# Side-chain replacements in a minibinder against glutaredoxin

The target is glutaredoxin, with the sequence: MQPVEIYSSPLCGFCHAAKRLLKQKGVNFSEINVLAQPARKSEMLKRANGRHTVPQIFVGKTHVGGYDELSALERAGKLDALLGK

The starting minibinder has the sequence: SRIKQIEEIMIYAGENGSEEAANLFEKEILEYAREGDDKQIDEAADLVVRLGDDEVTKSWIKYLKASKKKNFHLFSKKVRSKYRIKRILRNQ

Every structure and binding outcome described here comes from prediction, and none has been measured.

(1) The first mutant is Asn23Thr/Val56Asn. In the starting design, which serves as the template, Asn23 of helix 2 rests against target Thr53 and hydrogen-bonds to the backbone of target Val54, while Val56 of helix 4 lies against target His16. Introducing the pair into the binder sharply lowers its predicted affinity. The mutant cannot be placed reliably on the target, so its contacts are unknown. Threonine may be too short to reach the backbone, and asparagine makes a nonpolar contact polar, but the two effects cannot be separated here.

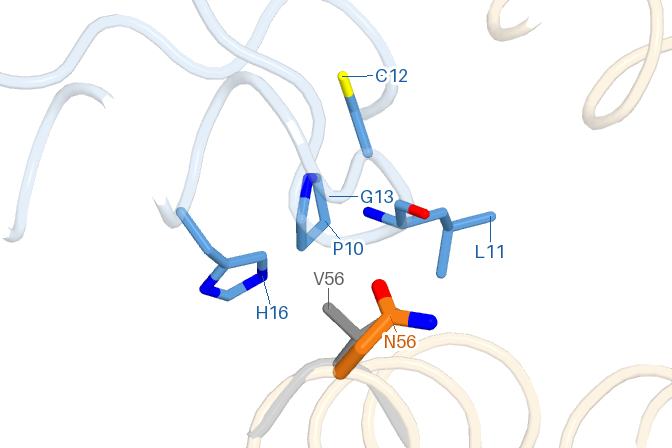
Val56Asn overlaid on the template's pose near target Leu11 and His16, with the old side chain in gray, the new one in orange and target residues in blue. Here and below, any dashes link polar atoms that lie close in one sampled model; the text goes by what most predictions agree on, which may be fewer bonds.

(2) Val56Pro replaces the same valine beside target His16, this time alone. The mutant's affinity is estimated to be far lower than that of the template, and no dependable binding pose emerges. Proline lacks the amide hydrogen needed for helical hydrogen bonding, so it may distort this part of helix 4 as well as remove the valine's contact.

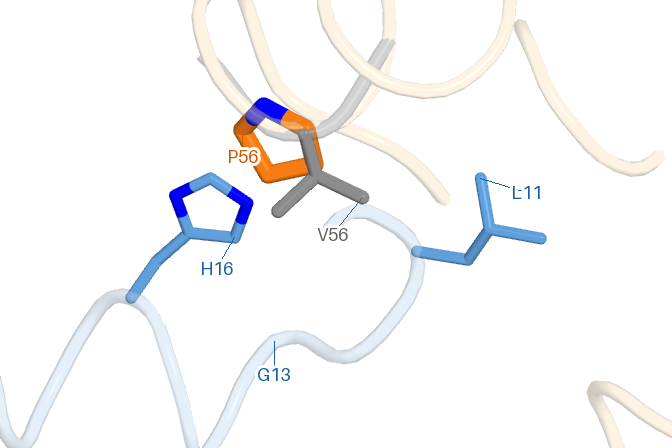
Val56Pro overlaid on the template's pose, with target Leu11, Gly13 and His16.

(3) In Trp60Leu/Ser81Glu, the outgoing tryptophan of helix 4 touches target Leu11 and hydrogen-bonds to its backbone, whereas Ser81 of helix 5 has no lasting contact with the target. Swapped into the template, the pair boosts predicted binding, and both replacements are carried forward. Leu60 still touches target Leu11, without the hydrogen bond, and Glu81 makes no persistent contact. Binder Glu26 now bonds to the backbone of target Leu11 and touches target Leu35, and binder Val56 also reaches Leu11. In exchange, binder Leu30 loses its hold on Leu11, and binder Glu55 and Ser59 lose their hydrogen bonds to target His16. The smaller side chain at position 60 may let its neighbors settle around Leu11, although neither replacement is tested alone.

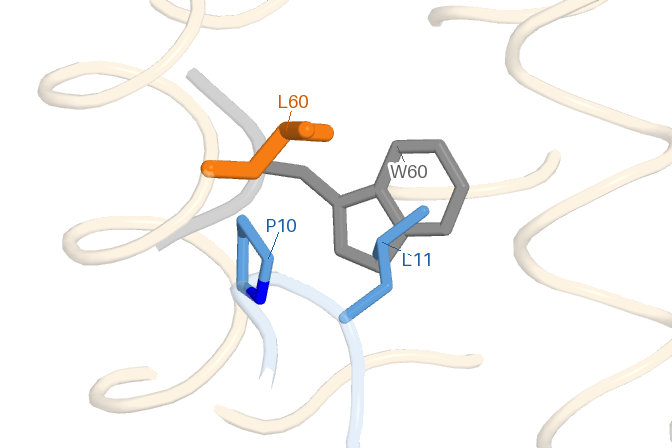
Trp60Leu beside target Pro10 and Leu11.

(4) Val56Asn is now made by itself in the new template, where the valine contacts both Leu11 and His16 of the target. In a word, the predicted outcome is worse, and by a wide margin. Asn56 still touches Leu11 and forms a hydrogen bond to His16, but binder Glu19 loses its packing against target Gly66 and Tyr67 and its bond to the backbone of target Asp68. A polar amide probably suits the leucine surface poorly, and the distant losses suggest that the binder shifts in its site.

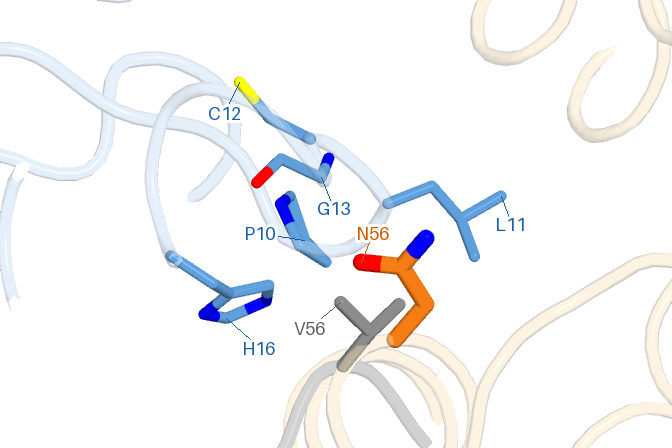
Val56Asn with target Pro10, Leu11, Cys12, Gly13 and His16.

(5) Gly17Pro/Leu30Met alters a loop glycine that only grazes target Phe14 and Asp68, and a helix 2 leucine in marginal contact with target Leu11 and Leu35. For this mutant, computed binding is much lower, and its position on the target is uncertain. The slight original contacts do not explain so large a loss. Proline may forbid a loop conformation that glycine allows, though a contribution from the methionine cannot be excluded.

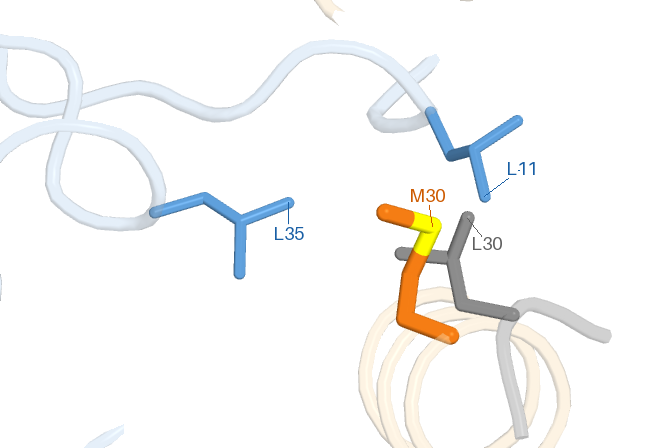
Leu30Met near target Leu11 and Leu35.

(6) Glu26Gln concerns a helix 2 glutamate that hydrogen-bonds to target Ser9 and the backbone of target Leu11, while lying against Leu11 and Leu35. The replacement is predicted to make the binder far looser than the template. The modelled complex is too uncertain to yield contacts. Glutamine has nearly the same shape but trades a charged oxygen for an NH2 donor, which suggests that this site needs a carboxylate to accept its hydrogen bonds.

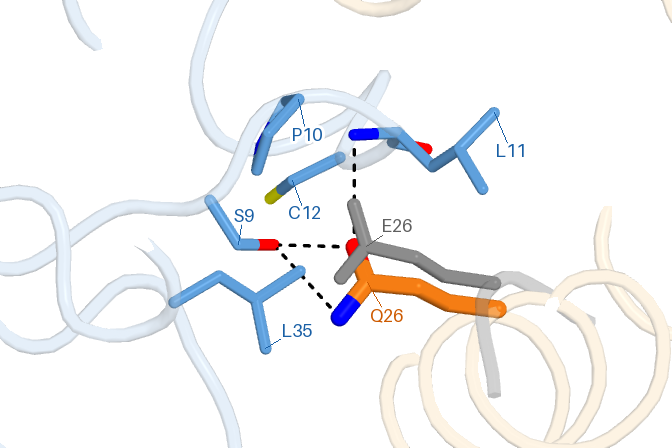
Glu26Gln with target Ser9, Pro10, Leu11, Cys12 and Leu35.

(7) Glu19Ile/Glu20Arg changes adjacent residues of helix 2. Glu19 lies against target Phe14, Gly66 and Tyr67 and hydrogen-bonds to the backbone of Tyr67 and Asp68, despite the nearby negative charges of target Asp68 and Glu69; Glu20 touches target Thr53. Introducing these replacements greatly lowers the predicted affinity and leaves no trustworthy pose. Isoleucine cannot accept the backbone hydrogen bonds, which may matter more than relief from charge repulsion, but the charge reversal at position 20 could also be responsible.

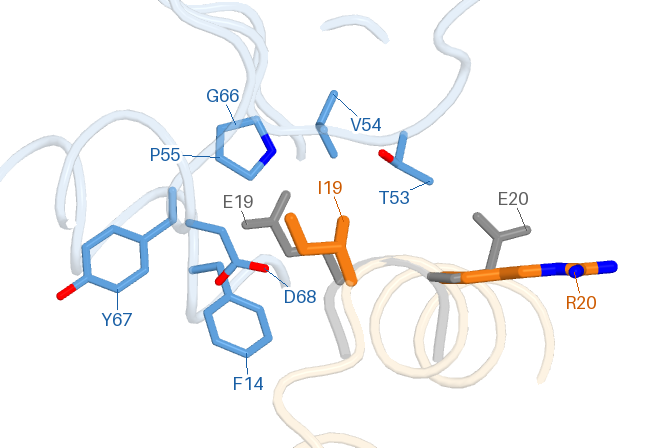
Glu19Ile/Glu20Arg overlaid on the template's pose, with target Phe14, Thr53, Gly66, Tyr67 and Asp68.

(8) Glu19Asp/Leu30Trp shortens the glutamate that bonds to the backbone of target Tyr67 and Asp68, and enlarges the leucine at the edge of target Leu11 and Leu35. The mutant's affinity is estimated to be far below the template's, with no well-defined complex. Aspartate retains the charge but may not reach the backbone, and tryptophan may crowd the two target leucines. Either would account for the result.

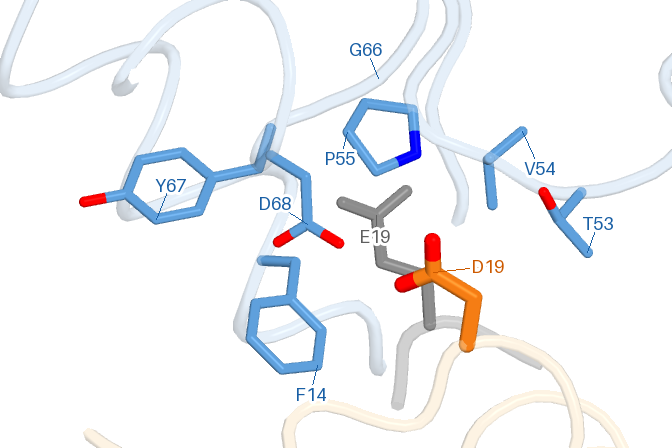
Glu19Asp overlaid on the template's pose, with target Phe14, Gly66, Tyr67 and Asp68.

(9) Leu60Phe puts an aromatic ring in place of the binder leucine that contacts target Leu11. Swapped into the template, it severely impairs modelled binding. Phe60 still touches Leu11, and binder Phe25 now does too, but binder Glu55 loses contact with target His16. Together with the earlier exchange of tryptophan for leucine, this suggests that a bulky ring fits here less well than a flexible aliphatic side chain.

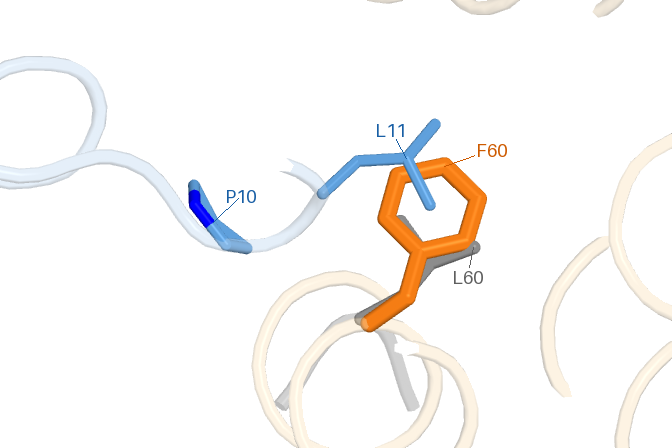
Leu60Phe beside target Pro10 and Leu11.

(10) Glu19Arg/Asn23Leu replaces the glutamate bonded to the backbone of target Tyr67 and Asp68, along with the asparagine that touches target Thr53 and bonds to the backbone of Val54. The prediction can be summed up as much worse, and it gives no reliable placement of the binder. Arginine might seem to complement the acidic target residues nearby, but it cannot accept hydrogen bonds from backbone NH groups, and leucine's side chain forms none at all. Losing these polar anchors is a plausible cause, with the share of each unknown.

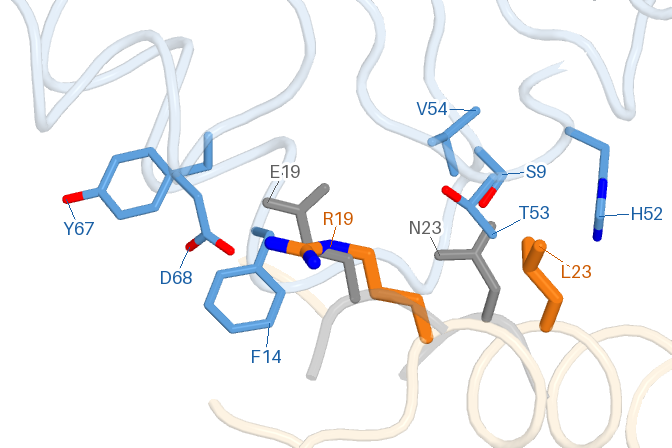
Glu19Arg/Asn23Leu with target Phe14, Thr53, Val54, Tyr67 and Asp68.

(11) Glu26Ile substitutes a branched hydrocarbon for the glutamate that bonds to target Ser9 and the Leu11 backbone and touches Leu11 and Leu35. For this replacement, predicted binding is far lower, and the pose is unresolved. Isoleucine could in principle suit the two target leucines, so the result suggests that nonpolar contact cannot stand in for the carboxylate's hydrogen bonds.

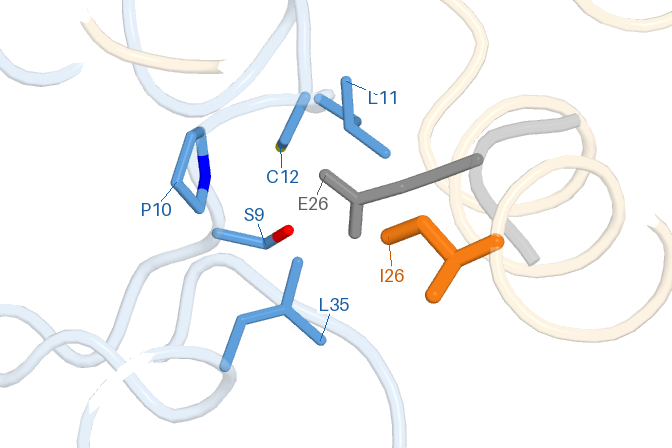
Glu26Ile with target Ser9, Leu11 and Leu35.

(12) Glu55Asp/Thr57Ile lies in helix 4, where Glu55 rests against target His16 and Thr57 has no regular contact with the target. The pair is expected to make the binder tighter, and the mutant becomes the template. Asp55 keeps the His16 contact and forms a salt bridge with target Arg20, an interaction that Glu55 had in the starting design but had since lost. Binder Leu30 regains target Leu11, while Ile57 makes no lasting contact. The shorter acid may hold its charge in a better position for Arg20, although an indirect effect of the isoleucine on the helix is also possible.

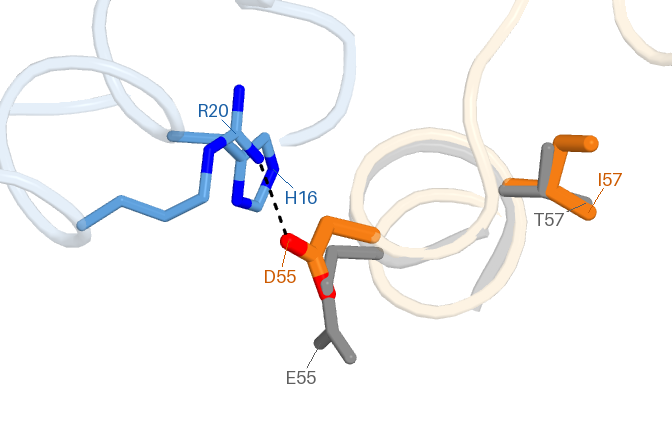
Glu55Asp/Thr57Ile with target His16 and Arg20.

(13) Glu26Trp/Asp55Gln removes the acid bonded to target Ser9 and the Leu11 backbone, and the acid that touches target His16 and pairs with Arg20. Introducing both replacements lowers the computed affinity steeply, and the binder finds no convincing pose. Tryptophan is bulky and lacks the acceptor oxygens, while neutral glutamine cannot form a salt bridge. Given the earlier single replacements at position 26, the tryptophan could be enough to explain the loss.

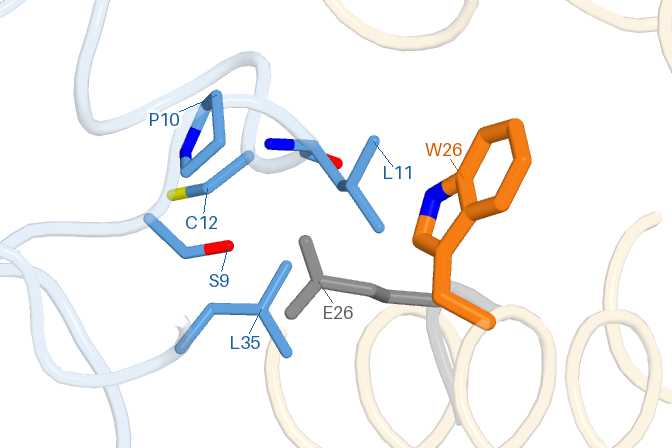
Glu26Trp with target Ser9, Pro10, Leu11 and Leu35.

(14) Asn23Ala/Asp55Leu replaces the asparagine at target Thr53 and Val54 and the aspartate at target His16 and Arg20. The affinity of this mutant is estimated to be much lower than the template's, and its contacts cannot be assigned with any assurance. The new side chains can supply neither the backbone hydrogen bond nor the salt bridge, so the binder probably loses its grip at separate parts of the site. Which matters more remains open.

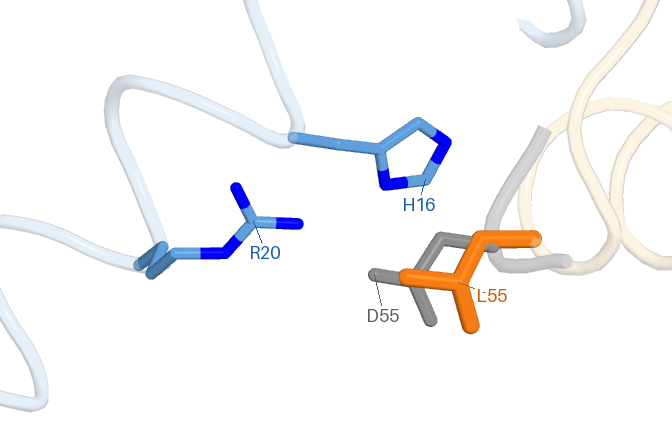
Asp55Leu beside target His16 and Arg20.

(15) Glu26Asn returns to the glutamate that meets target Ser9, Leu11 and Leu35. Placed in the template, it strongly impairs predicted binding, again without a dependable pose. Asparagine is both shorter and uncharged. Since glutamine also fares badly at full length, the missing carboxylate is the simplest explanation common to all the replacements here.

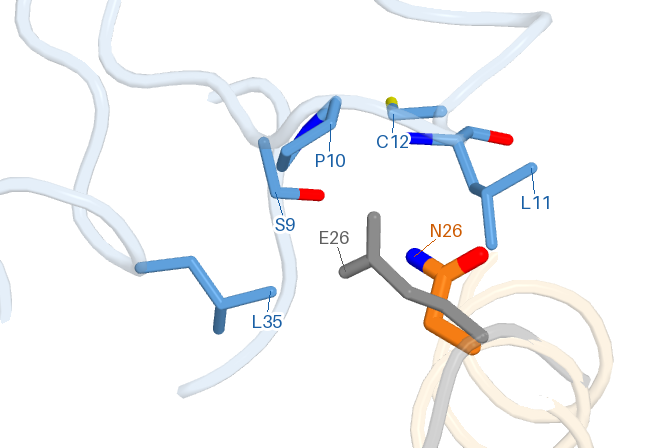
Glu26Asn overlaid on the template's pose, with target Ser9, Leu11 and Leu35.

(16) Val48Trp enlarges a helix 3 residue that touches target Leu11. The computed verdict, in brief, is far worse. Trp48 keeps the contact, and binder Tyr63 also reaches Leu11, but binder Glu26 loses its bond to the Leu11 backbone and its contact with target Leu35. Binder Ser59 also loses a hydrogen bond to the backbone of target Pro10. The large ring appears to crowd the pocket around Leu11 and pull these polar groups away from their partners.

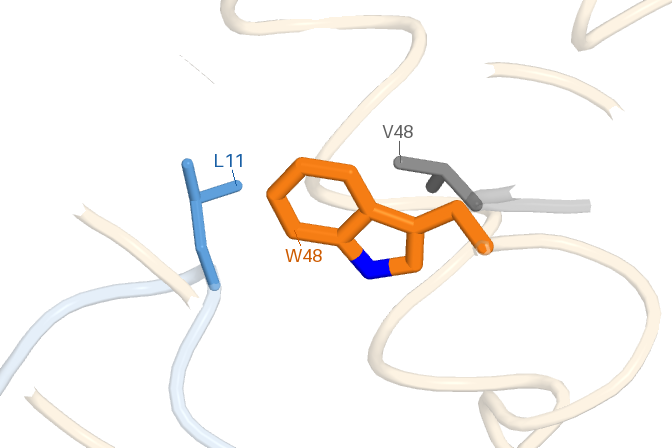
Val48Trp beside target Leu11.

(17) Ala22Ser adds a hydroxyl to a small helix 2 residue lying against target Phe14. For this mutant, predicted binding is higher, and the replacement is kept. Ser22 touches Phe14 just as alanine does and is evidently small enough for the space, but the contacts do not explain the gain.

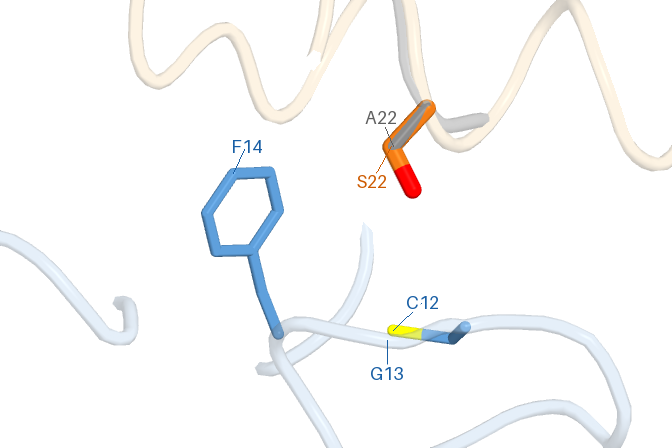
Ala22Ser with target Cys12, Gly13 and Phe14.

The best design overall is mutant 17, which carries Ala22Ser/Glu55Asp/Thr57Ile/Trp60Leu/Ser81Glu. It is predicted to bind far better than the starting design, and its interface is modelled with confidence. Its sequence is: SRIKQIEEIMIYAGENGSEEASNLFEKEILEYAREGDDKQIDEAADLVVRLGDDDVIKSLIKYLKASKKKNFHLFSKKVREKYRIKRILRNQ

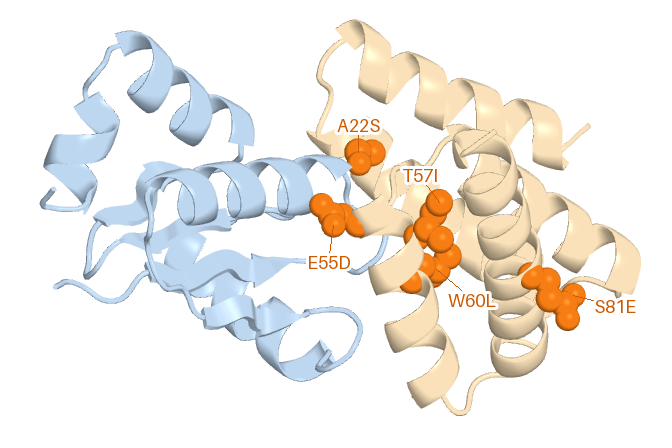
The whole final complex, with the target in pale blue, the binder in pale orange and the side chains that differ from the start as orange spheres.

Against glutaredoxin, the predictions favor a binder that surrounds target Leu11 with moderately sized aliphatic side chains, here Leu30, Val48, Val56 and Leu60. Beside this pocket, binder Ser59 and Tyr63 cover target Pro10, and a small residue at position 22, preferably serine, meets target Phe14. Aromatic rings at positions 48 and 60 and asparagine or proline at position 56 are disfavored, even when they add a contact.

The predictions also favor precisely placed polar groups. The clearest case is binder Glu26, whose carboxylate bonds to target Ser9 and the Leu11 backbone, and for which no tested substitute serves. Binder Glu19 engages the backbone of target Tyr67 and Asp68, Asn23 that of Val54, and Glu20 the side chain of His52, while binder Asp53 and Asp55 pair with target Arg20. The evidence for positions 19, 20, 23 and 55 comes only from double mutants and is therefore less direct. On balance, the predictions favor keeping these acids and the asparagine, and avoid trading their hydrogen bonds or salt bridges for bulk, nonpolar surface or a positive charge.